Interviewer: How does a small helical binder settle onto a surface where greasy side chains lie among charged ones, beside a strand with polar backbone groups? That is the problem at this site on UPF0102 protein AN477_22195, from Alicyclobacillus.

The target sequence is: MNDRQLLGRAGEEFVERYLGSCLGWNIVSRNWRCAAGELDLVAIEHECLVIVEVRTRRGIETGRAVEAVDRKKLRQLYRVIPFFLAAFQSLSQLPLRLDVVALHIEHWTVQELTHVRNALILDLLYS

The starting minibinder, of 78 residues, is: MTLLEKMQKRAINLNGTVNIALYVTKEFIKDLENDDDDEFEELKKEVVKDLKEIAEILSPVYNKAHRIYMRLLEAEKQ

Computed backbone of the complex, before any changes:
């Protein structure tokens, strides 16, 4: 496993602990995969199903990618979420939202954690 | 930014950094234990012993860093 893969997995594991142990969320799945792609983390906050996109960046990466979810990512989510809800039908009635948790990691140290709640209103997925 | 917000940012930085160190330590142990090459077997055993001791040291450090952050979150509710 190369350093990029190791750092990404370490970041996802920390975000899972942040959501579960620090925020008290119920973690439903981790690295869920289907033919259409994958979801980093899926959790329940209170009675809301939250898709959590984890972004880990290192070095001198420019821009604030954490602040936006682009159309390419939205199209991926459109394809994957229905497969997830089919597999977890008991959760399909819950309100759904997308959060982004971005980690800036430099030299294996966490420089910043940014949690953007409701990073995109998912009404485009249901209208 | 308030002092409480600055403290929270520093605490999450610390908590996250210790968590990464613990994760990397555990992955190193897994790599050595899953390696079926018998070259350097005695060296691998010594390194695994040391890595397990490092993980034992890092676990309570992580727990203390976590408690600091939780205390600061609780203070925010005031």

Designer: Every structure and binding effect here is computed, and none is measured. The binder's first helix lies along a target helix bearing L6, R9, A10, E13, F14 and R17, and reaches the strand running from T109 to L113. Its second helix meets target S21 and C22. Each round edits the running best binder and is judged against it.

Interviewer: What does N19->F do?

Designer: Predicted affinity rises. On the binder's first helix, N19 hydrogen-bonds to target E13 and rests against F14. Phenylalanine gives up that bond but spreads across target A10, E13, F14 and R17, probably profiting from the carbon-rich stems of the charged side chains. Binder K26 also loses a close approach to the like charge of target R17. F19 enters the running best.

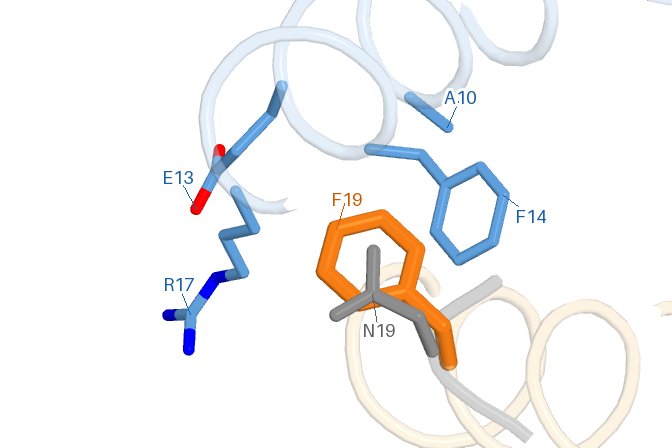
N19->F beside target A10, E13, F14 and R17, with the old side chain gray, the new one orange and target residues blue. The close-ups each come from a single predicted structure, whose polar contacts are dashed; the text goes by what most predictions agree on, which may be fewer bonds.

Interviewer: And F19->R + L73->Y?

Designer: Predicted affinity falls sharply, and the binder has no reliable placement. Arginine would put a positive charge near target R17 where the ring fits, while tyrosine enlarges a second-helix residue touching target C22. Either could be responsible.

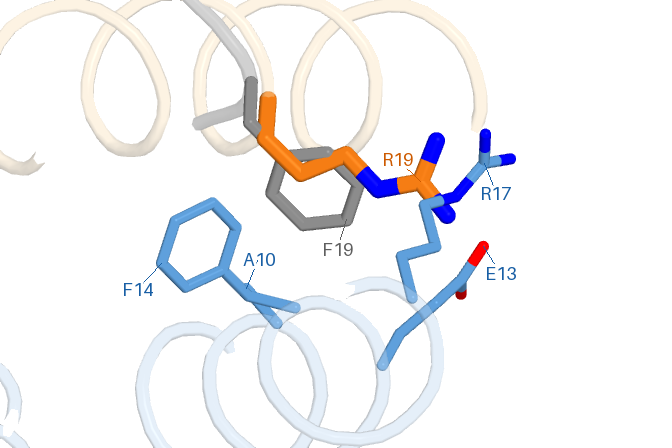
F19->R, laid onto the earlier design's pose, near target A10, E13, F14 and R17.

Interviewer: How does Y62->Q + Y69->K fare?

Designer: It is inferior by the score. These second-helix tyrosines lean on target R17 and C22, respectively. Flexible polar chains may replace their broad rings poorly, though the new arrangement is too uncertain to tell.

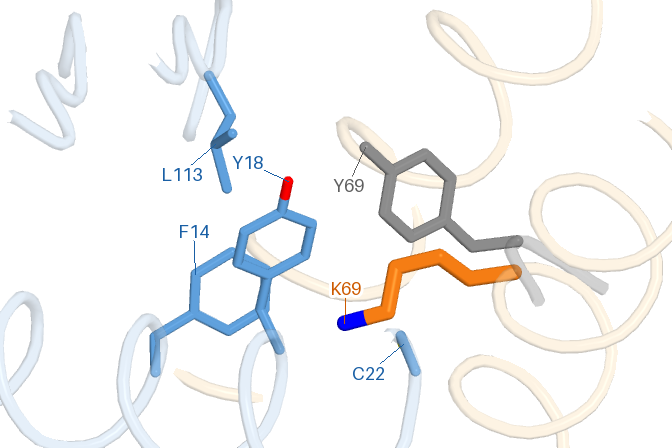
Y69->K with target F14, Y18, C22 and L113.

Interviewer: What about L73->Y alone?

Designer: It is expected to hurt. Leucine touches target C22, and the larger tyrosine, for which no dependable pose emerges, may not fit there. The loss is smaller than with F19->R included, which suggests the arginine carries its own cost.

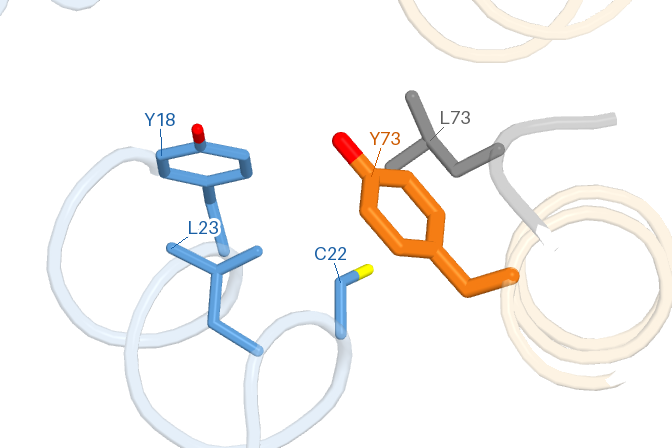
L73->Y near target Y18, C22 and L23.

Interviewer: What comes of I20->A + H66->F?

Designer: Predicted affinity decreases greatly. Binder I20 nestles against target W108 and V110, and binder H66 hydrogen-bonds to target S21. Alanine would remove much of that packing, and phenylalanine cannot make the bond. The complex is poorly defined, and the two effects cannot be separated.

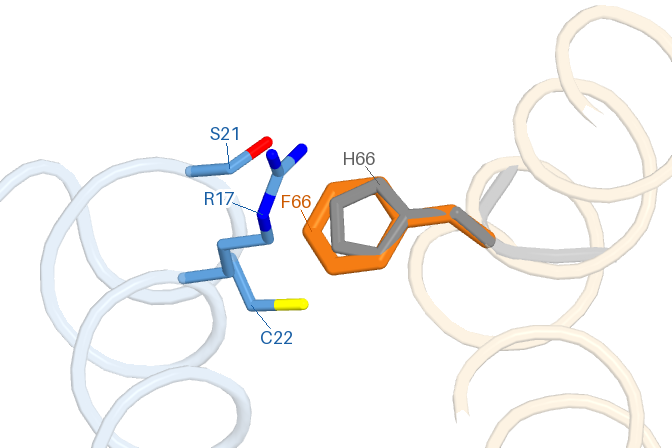
H66->F, superimposed on the earlier design's pose, with target R17, S21 and C22.

Interviewer: Where does K9->R + G16->L lead?

Designer: It is predicted to diminish binding severely, leaving no trustworthy pose. On the first helix, K9 only grazes target Q111, and G16 lies just within reach of target F14 and V110. Glycine may let the helix approach closely where leucine would crowd it, but that edit is not isolated.

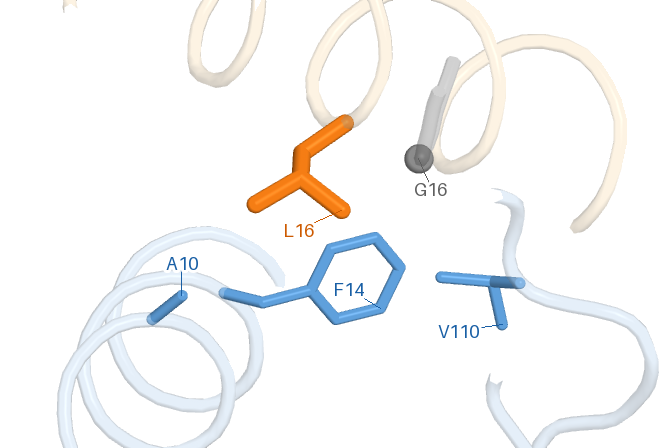
G16->L facing target A10, F14 and V110.

Interviewer: And K9->G + F19->M?

Designer: The pair is far inferior by the score. The new contacts are uncertain, but methionine lacks the flat face that binder F19 lays on the target helix. Glycine at position 9 gives up little contact, yet could loosen the binder's own helix.

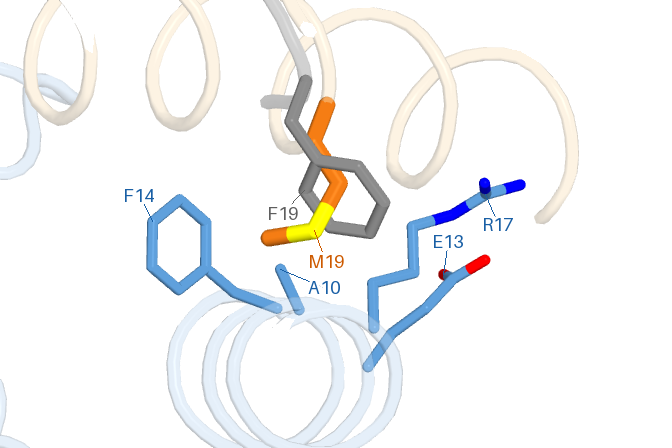
F19->M among target A10, E13, F14 and R17.

Interviewer: What happens with T17->Q + I20->M?

Designer: Predicted affinity falls steeply. Binder T17 sits against target T109, and binder I20 against W108 and V110. Both edits trade compact, branched side chains for longer, flexible ones that may not fit beside the strand, although there is no firm structure to confirm it.

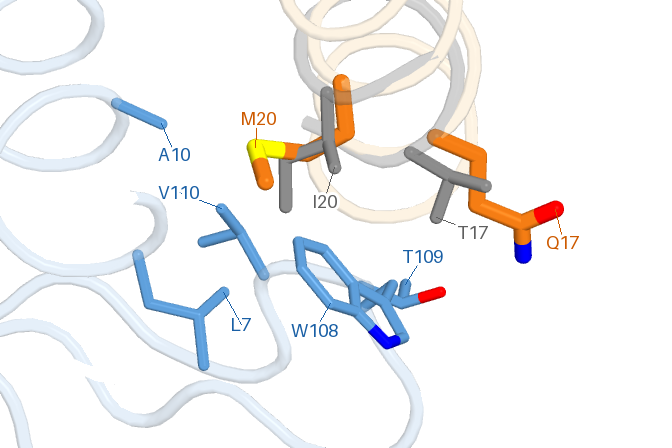
T17->Q + I20->M with target L7, A10, W108, T109 and V110.

Interviewer: How about I12->V + T17->S?

Designer: Together they are predicted to boost binding. Each side chain loses a carbon. Binder V12 still touches target F14 and L113, while S17 stays against target T109 and makes a hydrogen bond to the V110 backbone that T17 lacks in the running best. Binder L73 also reaches target Y18. Smaller residues may seat the helix better, and both edits are carried forward.

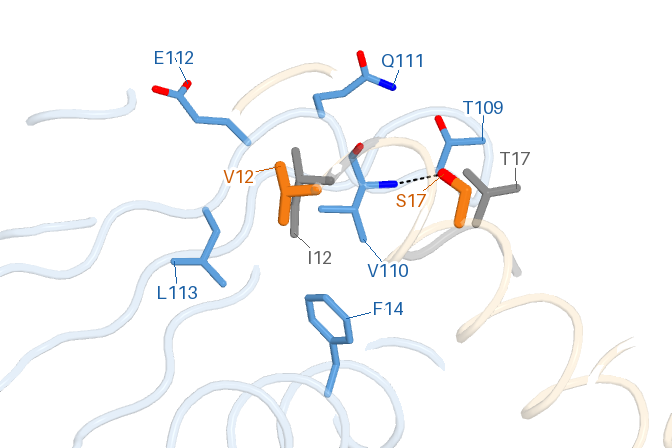
I12->V + T17->S beside target F14 and the stretch from T109 to L113.

Interviewer: What is the result of K9->E + F19->M?

Designer: Predicted affinity decreases markedly, and the binding geometry is unresolved. Glutamate reverses a charge at the interface's edge, and methionine again removes the ring lying against target F14. Both rounds containing F19->M fare badly, which casts suspicion on it, but both also alter binder K9.

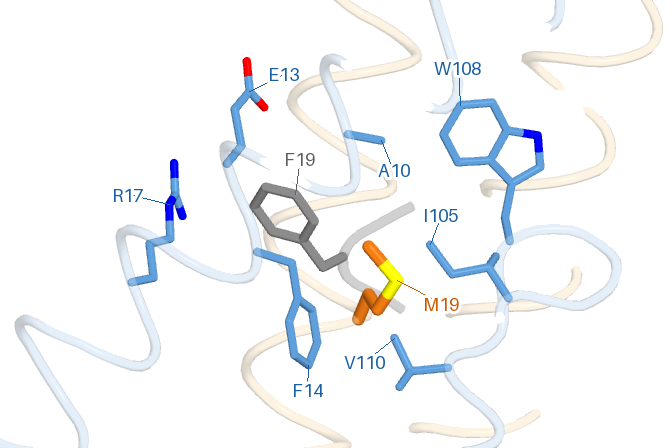
F19->M with target A10, E13, F14, R17, I105, W108 and V110.

Interviewer: And F19->Y + Y23->I?

Designer: That is expected to hurt a great deal. Binder Y19 gains hydrogen bonds to target E13 and R17 but leaves A10. A turn along the helix, Y23 covers target L6, R9, A10 and E13, whereas isoleucine reaches only A10. Binder K30 also comes near the like charge of target R9. Lost packing plausibly outweighs the new bonds.

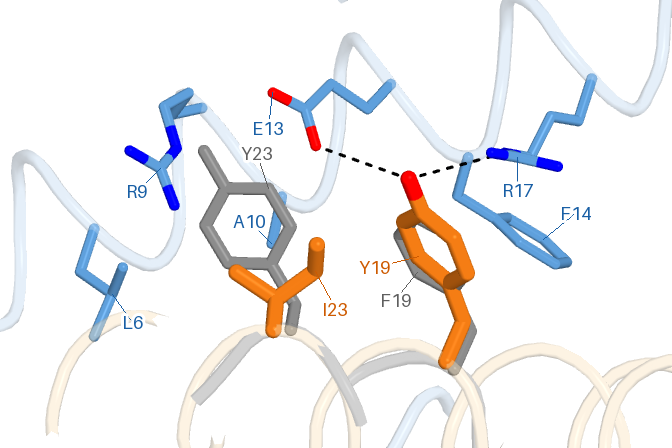
F19->Y + Y23->I along target L6, R9, A10, E13, F14 and R17.

Interviewer: What does E56->A bring?

Designer: Predicted affinity is essentially unchanged. Neither glutamate nor alanine at this second-helix position keeps any lasting contact with the target, which fits a neutral result. The running best retains E56.

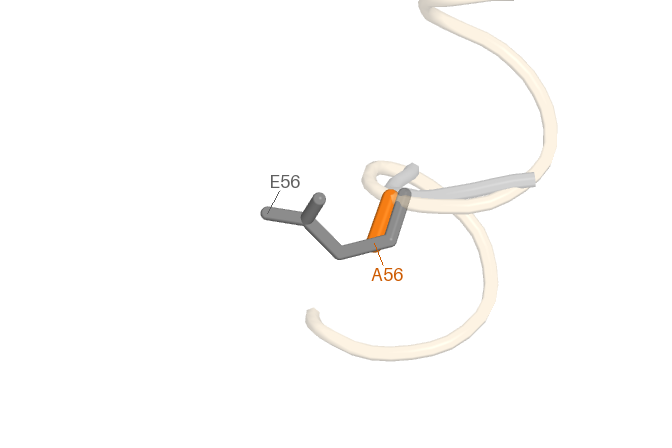
E56->A, with no target residue close enough to be drawn.

Interviewer: How does F19->Y + D50->E compare?

Designer: It is inferior by the score. Tyrosine again bonds to target E13 and R17 and loses A10, while binder position 50 has no steady contact before or after. The hydroxyl is the likelier cause, perhaps because its bonds do not repay the cost of shedding water, though an indirect effect of E50 remains possible.

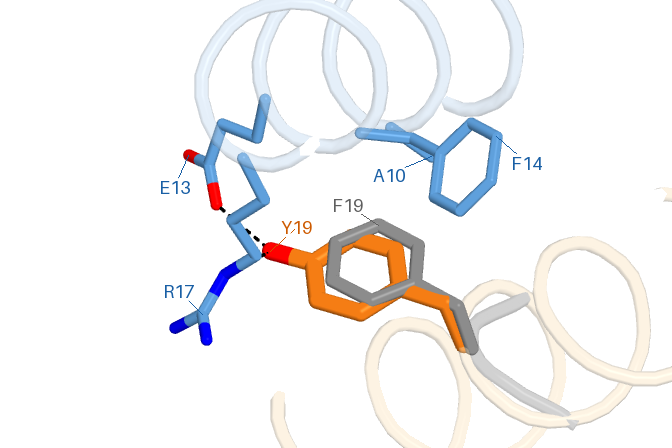
F19->Y next to target A10, E13, F14 and R17.

Interviewer: What about N13->S + S17->K?

Designer: Predicted affinity falls a long way. In the running best, binder N13 and S17 both hydrogen-bond to the backbone of target V110. Serine at 13 may be too short to reach, and lysine at 17 too long to fit, but the variant cannot be placed with confidence.

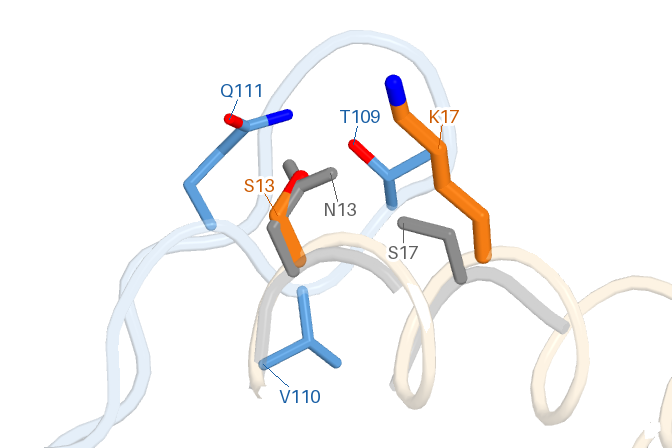
N13->S + S17->K opposite target T109, V110 and Q111.

Interviewer: And I20->L?

Designer: Predicted affinity decreases. Leucine keeps isoleucine's contacts with target I105, W108 and V110 and even adds T109, while binder E27 loses touch with target M1. The local contacts do not explain the loss; isoleucine's branching may simply suit this surface better.

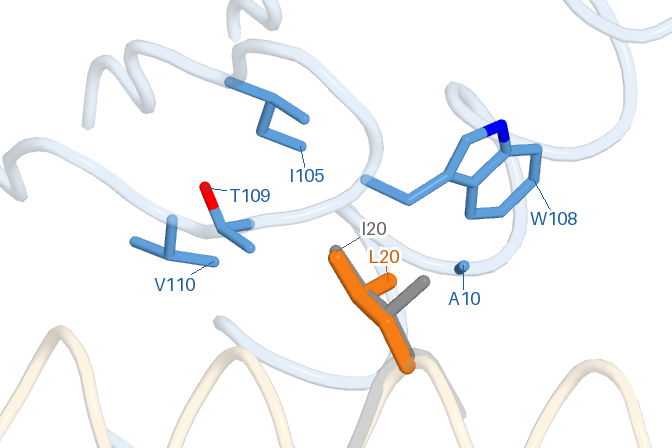
I20->L amid target A10, I105, W108, T109 and V110.

Interviewer: What follows from S17->D + H66->F?

Designer: They are predicted to diminish binding greatly, with no settled pose. Aspartate would replace a hydroxyl with a charge beside the backbone of target V110. Phenylalanine again forfeits the bond to target S21, though its share of the loss remains unknown.

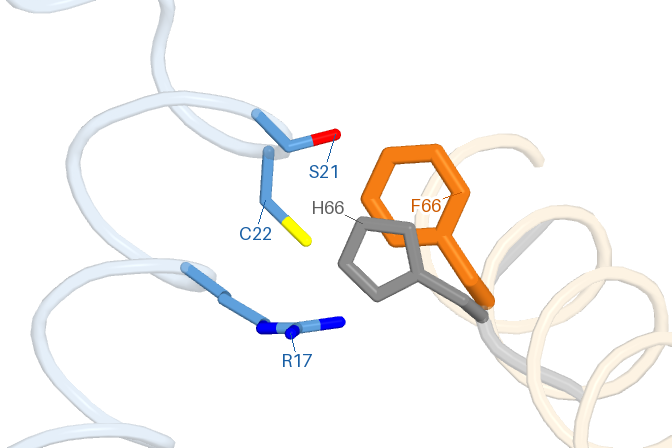
H66->F, overlaid on the earlier design's pose, near target R17, S21 and C22.

Interviewer: How does V12->Y + M70->D turn out?

Designer: It is far inferior by the score. Tyrosine may overfill the space that binder V12 occupies by target F14 and L113, and aspartate brings a charge to where binder M70 meets target C22. Both explanations are inferred from the old contacts, since the new ones are unclear.

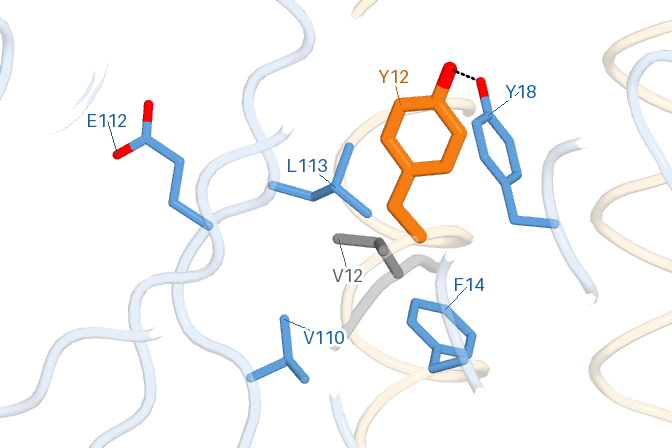
V12->Y with target F14, Y18, V110, E112 and L113.

Interviewer: And L14->I + N15->L?

Designer: Predicted affinity increases greatly. Binder position 14 has no persistent target contact with either side chain. Position 15 touches target F14 before and after, but leucine offers that ring a nonpolar partner in place of an amide. That is the likely benefit, though neither edit is isolated. Nearby, binder V12 exchanges target F14 for Y18, binder N13 moves its backbone bond from target V110 to Q111, and binder F19 leaves target A10. Both edits join the running best.

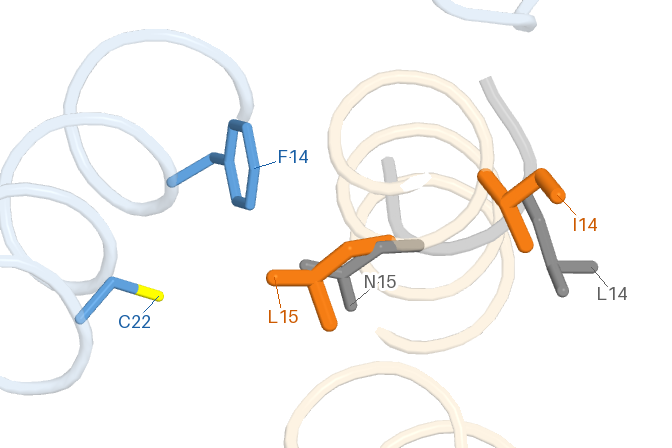
L14->I + N15->L with target F14 and C22.

Interviewer: What does Y62->R + M70->I do?

Designer: It is expected to hurt. Binder Y62 only brushes target R17, whereas arginine presses a like charge against it. Isoleucine at 70 preserves the contact with target C22. Elsewhere, binder E27 loses its salt bridge to target R9, and binder H66 switches its hydrogen bond from target S21 to R17. Repulsion is a plausible cause, and neither edit is kept.

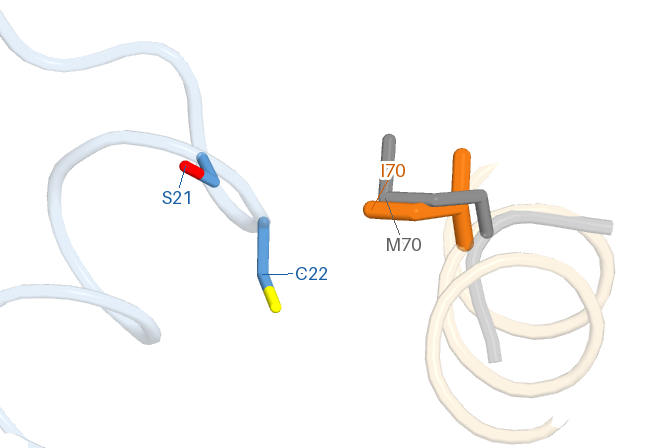
M70->I beside target S21 and C22.

Interviewer: Which design is best overall?

Designer: The one carrying I12->V + L14->I + N15->L + T17->S + N19->F. It is far superior to the start by the score, and its interface is confidently predicted.

Its sequence is: MTLLEKMQKRAVNILGSVFIALYVTKEFIKDLENDDDDEFEELKKEVVKDLKEIAEILSPVYNKAHRIYMRLLEAEKQ

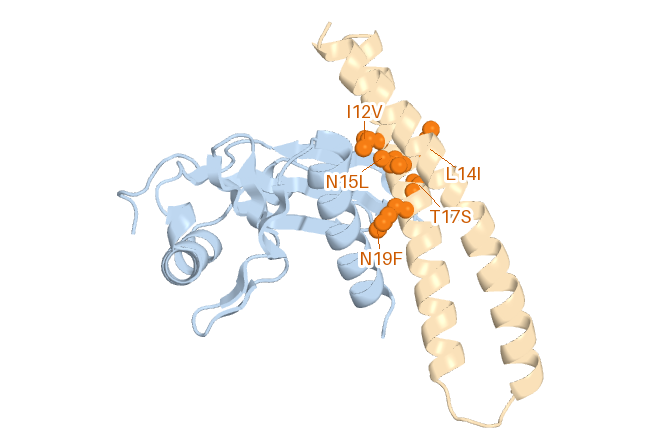
The whole final complex, with the target pale blue, the binder pale orange and side chains that differ from the start as orange spheres.

Interviewer: So what does this target want from a binder?

Designer: The predictions favor nonpolar cover for target F14, supplied by binder L15 and F19. Farther along the first helix, they favor isoleucine at 20 against target I105 and W108, and a broad ring at 23 across target L6, R9, A10 and E13. Binder V24, touching target L6 and W108, and binder E27, paired with target R9, complete that face, though neither is varied.

Beside the target strand, the favored binder residues are compact: valine at 12, glycine at 16, and N13 and S17 to hydrogen-bond with the backbone of target Q111 and V110. On the second helix, the predictions favor keeping H66 bonded to target S21, with Y69, M70 and L73 around target C22.

They disfavor bulky or charged replacements against the strand, positive charge near target R17, and trading ring packing for polar contacts. Much of that rests on paired edits, so the clearest individual warnings are against leucine at binder position 20 and tyrosine at 73.